Mutational analysis of an antibody Fv modelled against a signal recognition particle protein

The target was a signal recognition particle protein from Alphaproteobacteria, or possibly one domain of it, with the sequence: MRWLVPLLLCTYATAGAAQDLKSMTLANELGSVLASEELCDLSYNQSAIAAFIEKRVKADDLGFATNLRMMTAGQEFQLKGISASSKTAHCAQIRRVAKAYGFVS

The starting Fv, numbered sequentially along each of its VH and VL chains, was: VH: QVQLVQSGAEVKKPGASVKVSCKASGYTYTNYAIHWVRQAPGQGLEWMGRIIFSDGGTKYAPRLQDRVTMTRDTSTSTVYMELSSLRSEDTAVYYCARTFGSLENYWGQGTTVTVSS VL: DVVMTQSPLSLPVTLGQPASISCKSSQSVNPYVVNQTLNWFQQRPGQSPRRLIYEISNRDSGVPDRFSGSGSGTDFTLKISRVEAEDVGVYYCMQKLNHRWTFGQGTRLEIK

Folding the sequences together gives this model.
């Protein structure tokens, strides 16, 4: 009985950890792009953002919206103090990613 | 802690221009935006536009874009809003507001601009 | 163009009683996107506007917990659980979309 409990916990932890990591990685990546819209003088297509999320986030991932808002806020905090050179480099990459995501033309 | 101090009241004639200043004090970051919002007597708030302090990039309200110009002076941490071809309906209190995403929202004390013949 | 419609425009309230202000937007607010979010502002008599609520429901620093925001889609509400004399003023909802700010008409809260 005790030997089976550690194995079951490992199985659940592994599956849950992989799902949590995928969901959190997406929230972090998308959060960086969303946090940069104003800073980089971009205007995103709102229906494209909704479509992007609907394609990649499972309907039962109830924590994603909260995680995305937290990651976006954390990125805003980090971006607040960056230098002019760092802003230029960051926004160049954000423009490329936003285009790849379909948020801008 | 962050404070926005605006220039003093102005009285102008129709057809003139006015330039209102907004000076930020109390910290070191430069990536913020300054928005301008005006309020005619007894009326609500009307957004006029914004300038990104670090690079000078602007967005203006379509109704005002032909008459409004926003600039900044990085050496004095000051933003300017200039409204040209003044009319009596431009009589209002003009506010500057500083933002960075959802992290910051600070307002200046307001500048009364009166346009009368 | 975004249109923000507040109701009521005038709200007389007895001290200590609750107050509720409705805001409707012509443009739905995406719950995932902070840059197209719904804020609430207070303007006390003779003062500059002050942000009370950001991102629909988050109280700004120093805002008493008797203020709360809620809503989704196009329909939003500001509630004051127990009105105090210092709450007199005009309340504005505002939607941020594509770098632009659109304010509601304002709701004047008065003590009756």
């Amino acid at each position: 009985m005790r030997w089976l409990v550690p194995l079951l916990l490992c199985t659940y932890a592994t599956a849950g950890a992989a799902q949590d990591l995928k969901s959190m990685t997406l929230a972090n990546e998308l959060g960086s792009v969303l946090a940069s819209e104003e800073l980089c003088d971009l205007s995103y297509n709102q229906s494209a953002i909704a479509a992007f999320i609907e394609k990649r986030v499972k309907a039962d991932d109830l924590g994603f919206a909260t995680n995305l808002r937290m990651m976006t806020a954390g990125q805003e905090f980090q971006l607040k103090g960056i230098s002019a050179s760092s802003k230029t480099a960051h926004c160049a990459q954000i423009r490329r990613v936003a285009k790849a995501y379909g948020f801008v033309s | 802690q962050v404070q926005l101090v605006q220039s003093g009241a102005e009285v102008k004639k129709p057809g003139a221009s006015v330039k209102v200043s907004c000076k930020a004090s109390g910290y070191t970051y430069t990536n913020y935006a300054i928005h301008w919002v005006r309020q005619a007597p007894g009326q609500g708030l009307e957004w006029m536009g914004r300038i990104i302090f670090s690079d000078g990039g602007t967005k203006y309200a379509p109704r005002l874009q032909d008459r409004v110009t926003m600039t900044r002076d990085t050496s004095t941490s000051t933003v300017y809003m200039e409204l040209s071809s003044l009319r009596s309906e431009d009589t209002a209190v003009y506010y500057c507001a500083r933002t960075f995403g959802s992290l910051e929202n600070y307002w200046g004390q307001g500048t009364t601009v009166t346009v009368s013949s | 163009d975004v249109v923000m419609t507040q109701s009521p425009l005038s709200l007389p309230v007895t001290l200590g009683q609750p107050a509720s202000i409705s805001c409707k937007s012509s443009q739905s607010v995406n719950p995932y996107v902070v840059n197209q979010t719904l804020n609430w502002f207070q303007q006390r008599p003779g003062q500059s506007p002050r942000r009370l609520i950001y991102e629909i429901s988050n109280r700004d620093s120093g805002v008493p917990d008797r203020f709360s925001g809620s809503g989704s889609g196009t329909d939003f509400t500001l509630k004051i659980s127990r009105v105090e004399a210092e709450d007199v003023g005009v309340y504005y909802c505002m939607q941020k979309l594509n770098h632009r700010w659109t304010f509601g008409q304002g709701t004047r809260l008065e003590i009756k």

All structures and binding effects described here were computed, and experiments might give different results.

The first candidate, VH I52->L + VH G101->H, was predicted to be advantageous and replaced the starting design as the incumbent. VH I52 had only grazed target E38 and K87, whereas leucine at this CDR-H2 position packed against target D41. In CDR-H3, the histidine lay against target E76 and hydrogen-bonded to the backbone of target A35, where glycine had made little contact. VH F100 and VH S102 lost their interactions with target E76, and VL V34 its packing on target T72. Neither mutation could be credited separately.

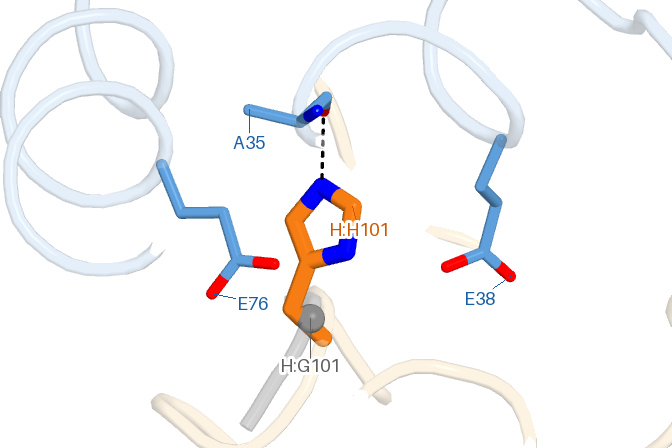
VH G101->H beside target A35, E38 and E76, with the old side chain in gray, the new one in orange and target residues in blue. These views use one predicted model apiece and draw its polar contacts as dashes; only those that persist from model to model count as bonds in the text.

VH Y29->F + VH D55->E + VH H101->G + VL N35->S was predicted to be tolerated, with no gain, so the incumbent stood. VH F29 preserved the packing on target K80 and G81, and VH E55 the salt bridge to target K87, as expected of conservative changes. Removing the histidine cost the bond to target A35 but restored the contacts of VH F100 and VH S102 with target E76. VL S35 bonded to target E37, whereas the incumbent's asparagine had no stable partner.

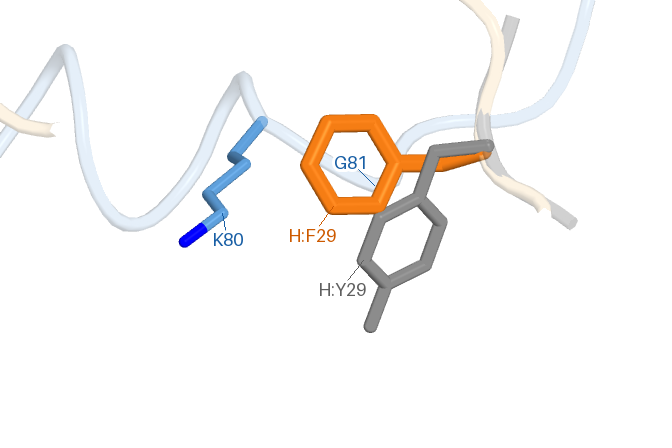
VH Y29->F beside target K80 and G81.

For VH N31->W + VH R50->N, the predicted effect was severely damaging. In the incumbent, VH N31 rested on target L39 and hydrogen-bonded to the backbone of target L79, K80 and I82, while VH R50 formed a salt bridge with target D41. The candidate could not be placed reliably on the target, leaving its contacts unknown. Crowding by the large indole and loss of the charge pair were both plausible causes.

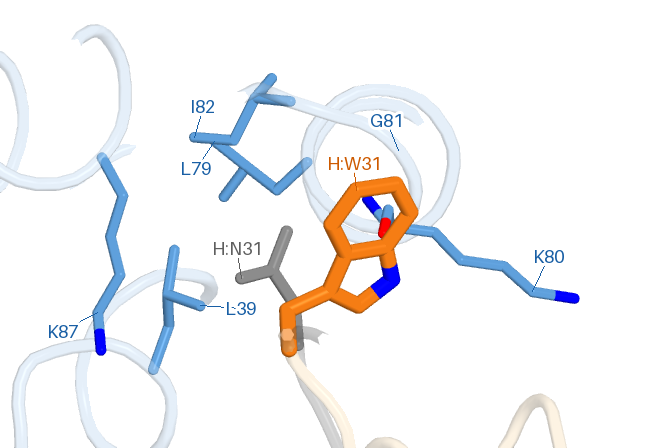
VH N31->W laid onto the incumbent's pose, with target L39, L79, K80, G81, I82 and K87.

VH Y29->W + VH N31->Q was also predicted to be strongly damaging. The tryptophan still covered target K80 and G81. The glutamine packed against target L39 and I82 and kept the backbone bond to I82, but not those to L79 and K80. Enlarging two nearby CDR-H1 side chains may have spoiled the fit of the loop, although their contributions could not be separated.

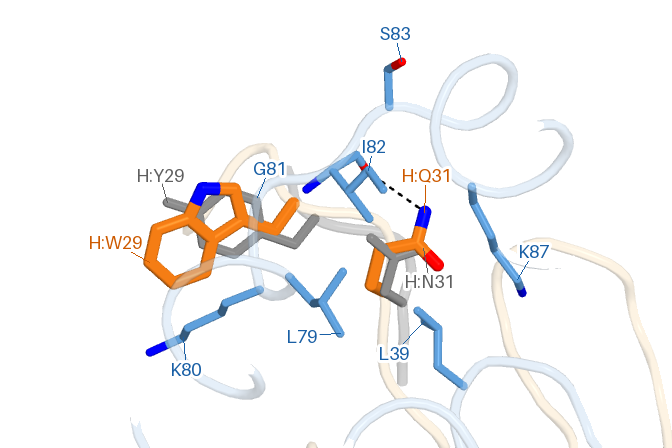
VH Y29->W + VH N31->Q with target L39, L79, K80, G81, I82, S83 and K87.

The combination VH D55->Y + VL P31->T + VL Y32->G + VL N35->D was predicted to be tolerated and was not retained. VH Y55 exchanged the salt bridge to target K87 for packing on target C40, D41 and K87, while VH R50 switched partners from target D41 to E38. VL Y32->G removed the ring that had lain on target I53, and VL D35 brought a negative charge close to target E37. The new VH packing may have offset these apparent costs.

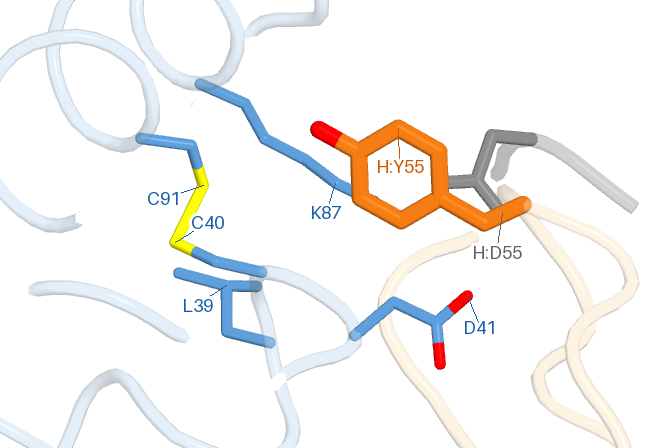
VH D55->Y with target L39, C40, D41, K87 and C91.

Pairing VH H101->L + VL N35->S was predicted to be damaging. The leucine packed against target E38 and E76, but the histidine's bond to the backbone of target A35 was lost, as was the salt bridge from VH D55 to target K87. VL S35 again bonded to target E37. Because that serine had appeared in a tolerated candidate, the likelier cause was the placement of a hydrophobic side chain between acidic residues.

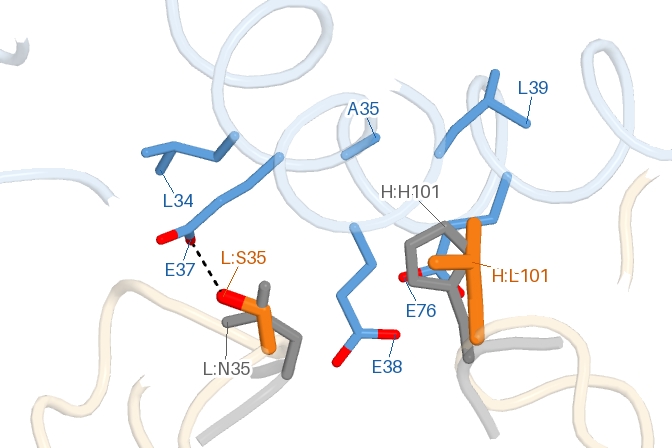
VH H101->L + VL N35->S with target L34, A35, E37, E38, L39 and E76.

VH F100->Y + VH L103->F + VL Q36->R + VL H99->R was predicted to be tolerated, leaving the incumbent in place. VH Y100 added hydrogen bonds to the backbone of target E76 and K80, and VH F103 met target E76 and F77 as leucine had. VL R36 traded a hydrogen bond with target Q46 for a salt bridge with E76. VL R99 gave up the histidine's packing on target E37, E38 and L42, but kept the bond to the L42 backbone and paired with target D41. These added polar contacts brought no net benefit.

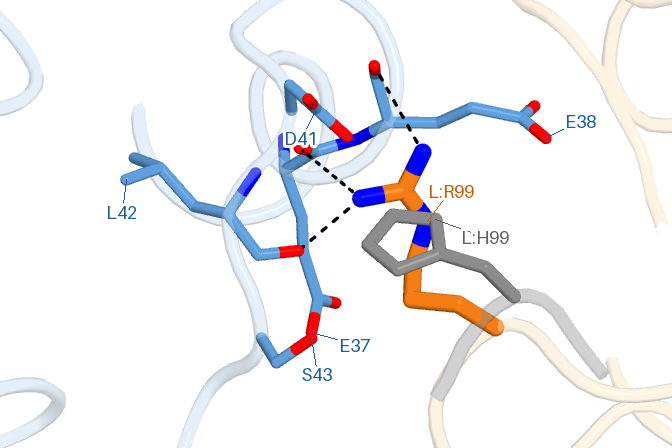
VL H99->R with target E37, E38, D41, L42 and S43.

The candidate VH N31->W + VH H35->R + VH R50->M + VL V33->F was predicted to be severely damaging, and no dependable binding geometry emerged. Methionine could not supply the charge with which VH R50 had engaged target D41, and tryptophan may have been too large for the site beside target L39. VH H35 had only skirted target E38, and VL V33 target Q46 and I49, so the effect of enlarging them remained unclear.

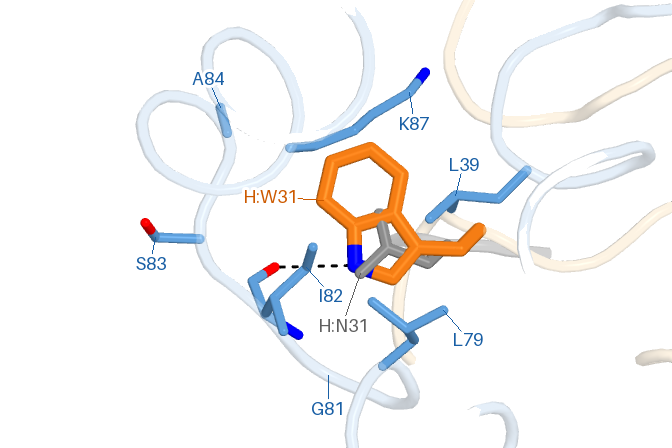
VH N31->W with target L39, L79, G81, I82, S83, A84 and K87.

With VH N31->Y + VH S54->D + VH F100->V + VL H99->F, the prediction was again strongly damaging. The complex was too uncertain for new contacts to be read. The mutations had altered the backbone-binding VH N31, the serine bonded to target K87, the ring resting on target L79 and K80, and the histidine beside target L42. With so much of the interface disturbed, no single cause could be assigned.

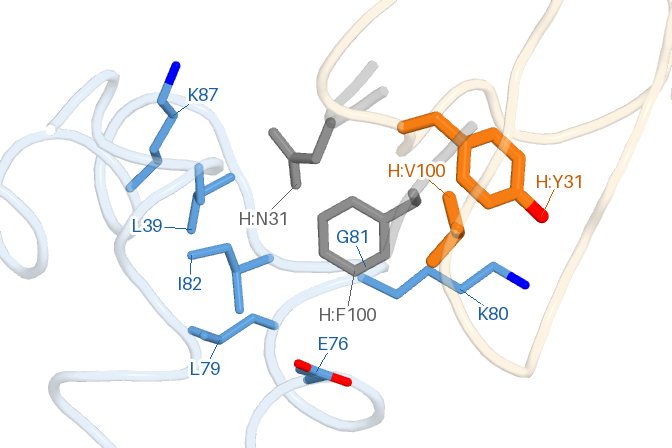
VH N31->Y + VH F100->V laid onto the incumbent's pose, with target L39, E76, L79, K80, G81, I82 and K87.

VH N31->D + VH H101->L + VL N98->Q + VL H99->Y was predicted to be highly damaging and likewise gave no trustworthy pose. Aspartate matches asparagine in size but lacks its side-chain hydrogen-bond donor, and its charge may have been unwelcome near the backbone carbonyls of target L79, K80 and I82. However, the candidate also replaced the histidines bonded to target A35 and L42. VL N98 had been peripheral to the interface.

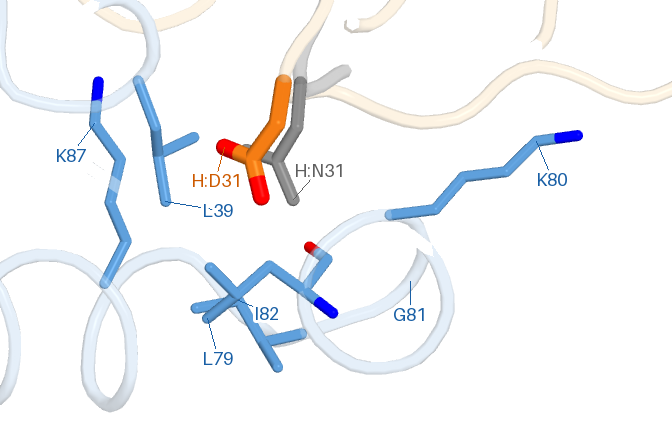
VH N31->D laid onto the incumbent's pose, with target L39, L79, K80, G81, I82 and K87.

The double mutation VH H101->L + VL H99->K was predicted to be severely damaging. VH L101 again lay against target E38 and E76 without bonding to A35. VL K99 lost the histidine's packing, yet formed a salt bridge with target D41 and hydrogen bonds to target S43 and the L42 backbone. Arginine had made similar contacts in a tolerated candidate, so the contacts did not explain the size of the loss.

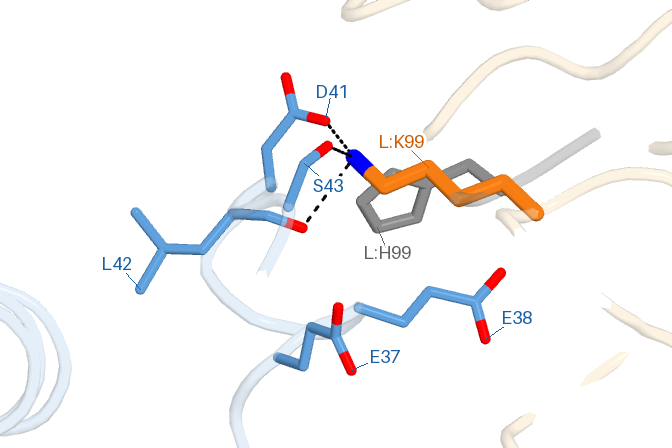
VL H99->K with target E37, E38, D41, L42 and S43.

VH G57->A + VL V33->T + VL V34->P + VL N35->S was predicted to be advantageous and became the incumbent. VL T33 packed against target L34, where valine had only brushed target Q46 and I49, and the proline shifted the contact at VL position 34 from target R69 to T72. VL S35, replacing an unengaged asparagine, bonded to target E37 and packed on E37 and E38. VL N30 also gained a bond to the target Q46 backbone. Since VH A57 remained marginal to target D41, a better seating of CDR-L1 seemed the likelier source of the gain.

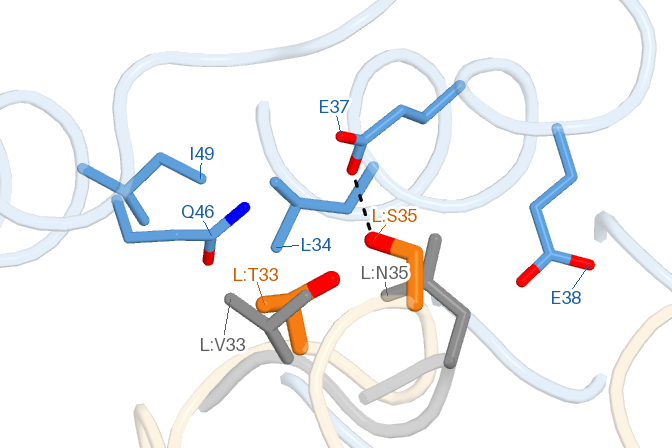
VL V33->T + VL N35->S with target L34, E37, E38, Q46 and I49.

On this background, VH N31->L + VH R50->H + VL P34->R + VL H99->Y was predicted to be strongly damaging. VH L31 packed on target L39 and I82 without the asparagine's backbone bonds, and VH H50 lost the salt bridge to target D41. VL Y99 gave up the histidine's contacts with target E38, D41 and L42 and scarcely reached S43. A new salt bridge from VL R34 to target E76 apparently could not compensate.

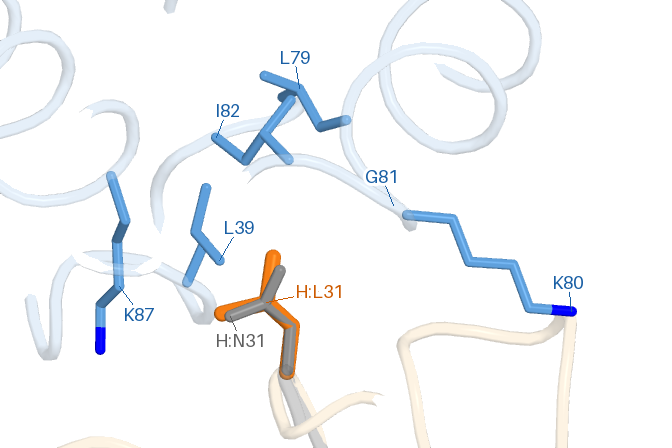
VH N31->L with target L39, L79, K80, G81, I82 and K87.

VH Y29->R + VL T33->I was predicted to be damaging. The arginine packed on target G81 and bonded to its backbone, but no longer covered target K80 as tyrosine had. The isoleucine contacted target I49 instead of L34, while VL N30 lost its bond to target Q46 and VL S35 its packing on target E37. Either the missing aromatic ring or the altered CDR-L1 contacts could have been responsible.

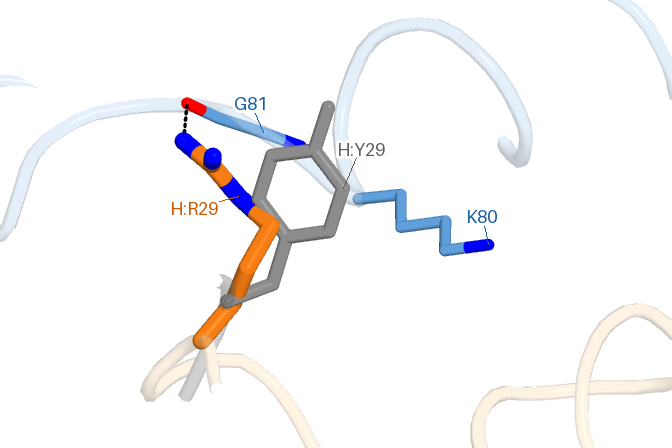
VH Y29->R beside target K80 and G81.

For VH H101->G + VL Q36->N, the predicted effect was advantageous, and both mutations were carried forward. Returning to glycine removed the histidine's packing on target A35, E38 and E76 and its bond to A35, but the backbone of VH S102 regained its hydrogen bond to target E76. The shorter amide of VL N36 kept the packing on target Q46 and added a hydrogen bond to it, although VL S35 lost its bond to target E37. The histidine was therefore dispensable in this setting.

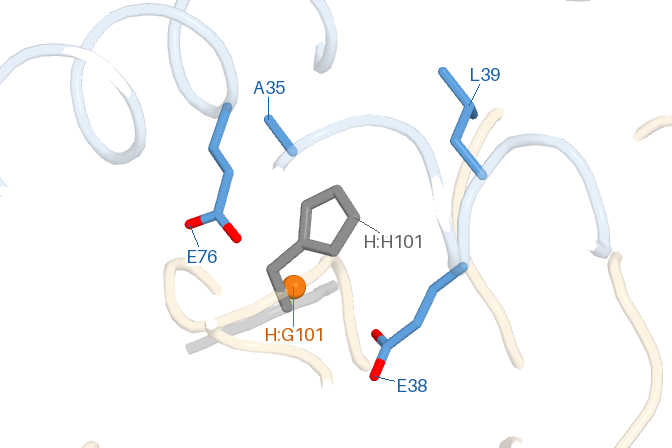
VH H101->G with target A35, E38, L39 and E76.

VH L103->I + VL S35->N was predicted to be tolerated but did not displace the new incumbent. Isoleucine reproduced the leucine's packing on target E76 and F77. The asparagine kept the serine's packing on target E37 and E38 and added hydrogen bonds to E37 and the target L34 backbone. Such bonds may do little more than replace bonds to water, which would account for the unchanged outcome.

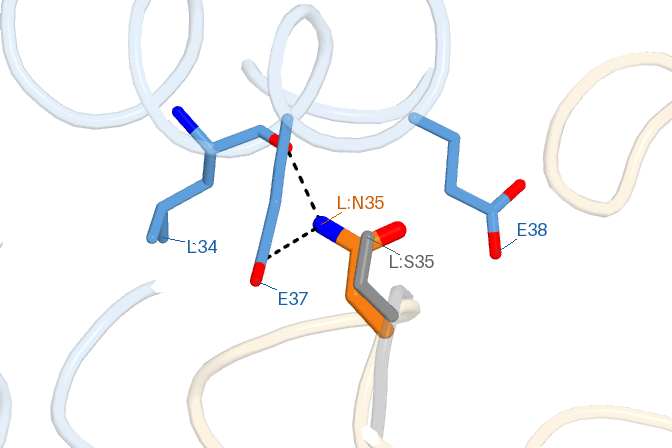
VL S35->N with target L34, E37 and E38.

The pair VH N31->L + VH D55->E was likewise predicted to be tolerated, and the incumbent was kept. Glutamate maintained the salt bridge to target K87. Leucine lost the hydrogen bonds to the backbone of target L79, K80 and I82 and instead packed against target L39, I82 and K87. Those bonds were thus not essential here, which suggested that the earlier candidate containing VH L31 had suffered mainly from its other mutations.

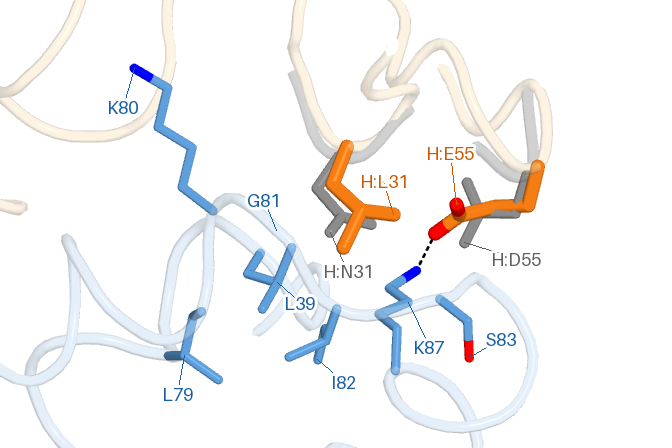
VH N31->L + VH D55->E with target L39, L79, K80, G81, I82, S83 and K87.

VH R50->Y + VH D55->A + VH G101->R + VL T33->Y was predicted to be severely damaging. VH Y50 reduced the salt bridge with target D41 to a hydrogen bond, and VH A55 could not pair with target K87. VH R101 reached target A73, while its CDR-H3 neighbours lost contacts with target E76 and L79. VL Y33 engaged target L34, E37, Q46 and I49 more closely than threonine had, but the VH losses seemed to outweigh this.

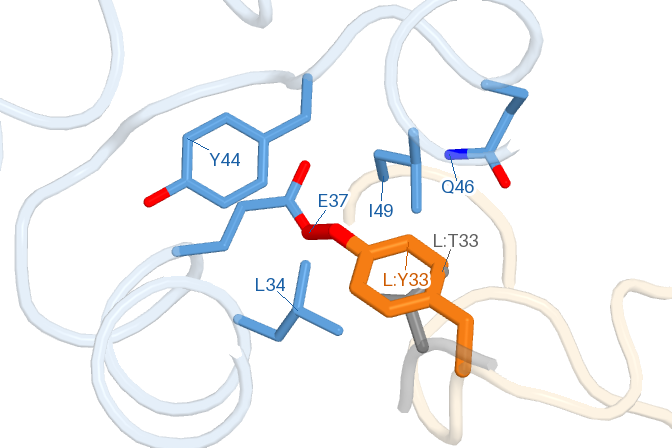
VL T33->Y with target L34, E37, Y44, Q46 and I49.

The best design overall differed from the start by VH I52->L + VH G57->A + VL V33->T + VL V34->P + VL N35->S + VL Q36->N, with VH position 101 back at glycine. It was predicted to bind far better than the starting Fv, and its interface was modelled with confidence.

Its sequence was: VH: QVQLVQSGAEVKKPGASVKVSCKASGYTYTNYAIHWVRQAPGQGLEWMGRILFSDGATKYAPRLQDRVTMTRDTSTSTVYMELSSLRSEDTAVYYCARTFGSLENYWGQGTTVTVSS VL: DVVMTQSPLSLPVTLGQPASISCKSSQSVNPYTPSNTLNWFQQRPGQSPRRLIYEISNRDSGVPDRFSGSGSGTDFTLKISRVEAEDVGVYYCMQKLNHRWTFGQGTRLEIK

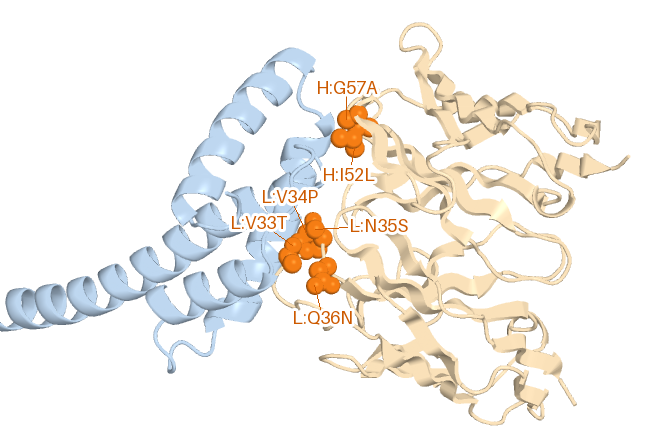
The whole final complex, with the target in pale blue, the binder in pale orange and side chains that differ from the start as orange spheres.

Taken together, the predictions favored a binder that met the target's charges selectively and packed closely around them. VH R50 paired with target D41, and every candidate that replaced it was strongly damaging, although it was never mutated alone. VH E104 paired with target K80, VL K96 with target E38 and VL E55 with target R69. Opposite target K87, VH position 55 accepted either acidic residue or a tyrosine. The preferred packing came from aromatic rings at VH 29 and 100 against target K80, leucine at VH 52, and a hydrophobic side chain at VH 103 against target F77. In CDR-L1, the predictions favored the compact run of VL T33, P34, S35 and N36, facing target E37, T72 and Q46. VL position 99 suited histidine, or arginine in one combination, bonded to the target L42 backbone.

The predictions also favored restraint in size, with asparagine or leucine at VH 31 beside target L39, and glycine or histidine at VH 101. They argued against aromatic residues, glutamine or aspartate at VH 31, leucine or arginine at VH 101, and phenylalanine, tyrosine or lysine at VL 99. Because every candidate carried several mutations, these preferences remained inferences from combinations, and an added hydrogen bond or salt bridge was not in itself a reliable sign of better predicted binding.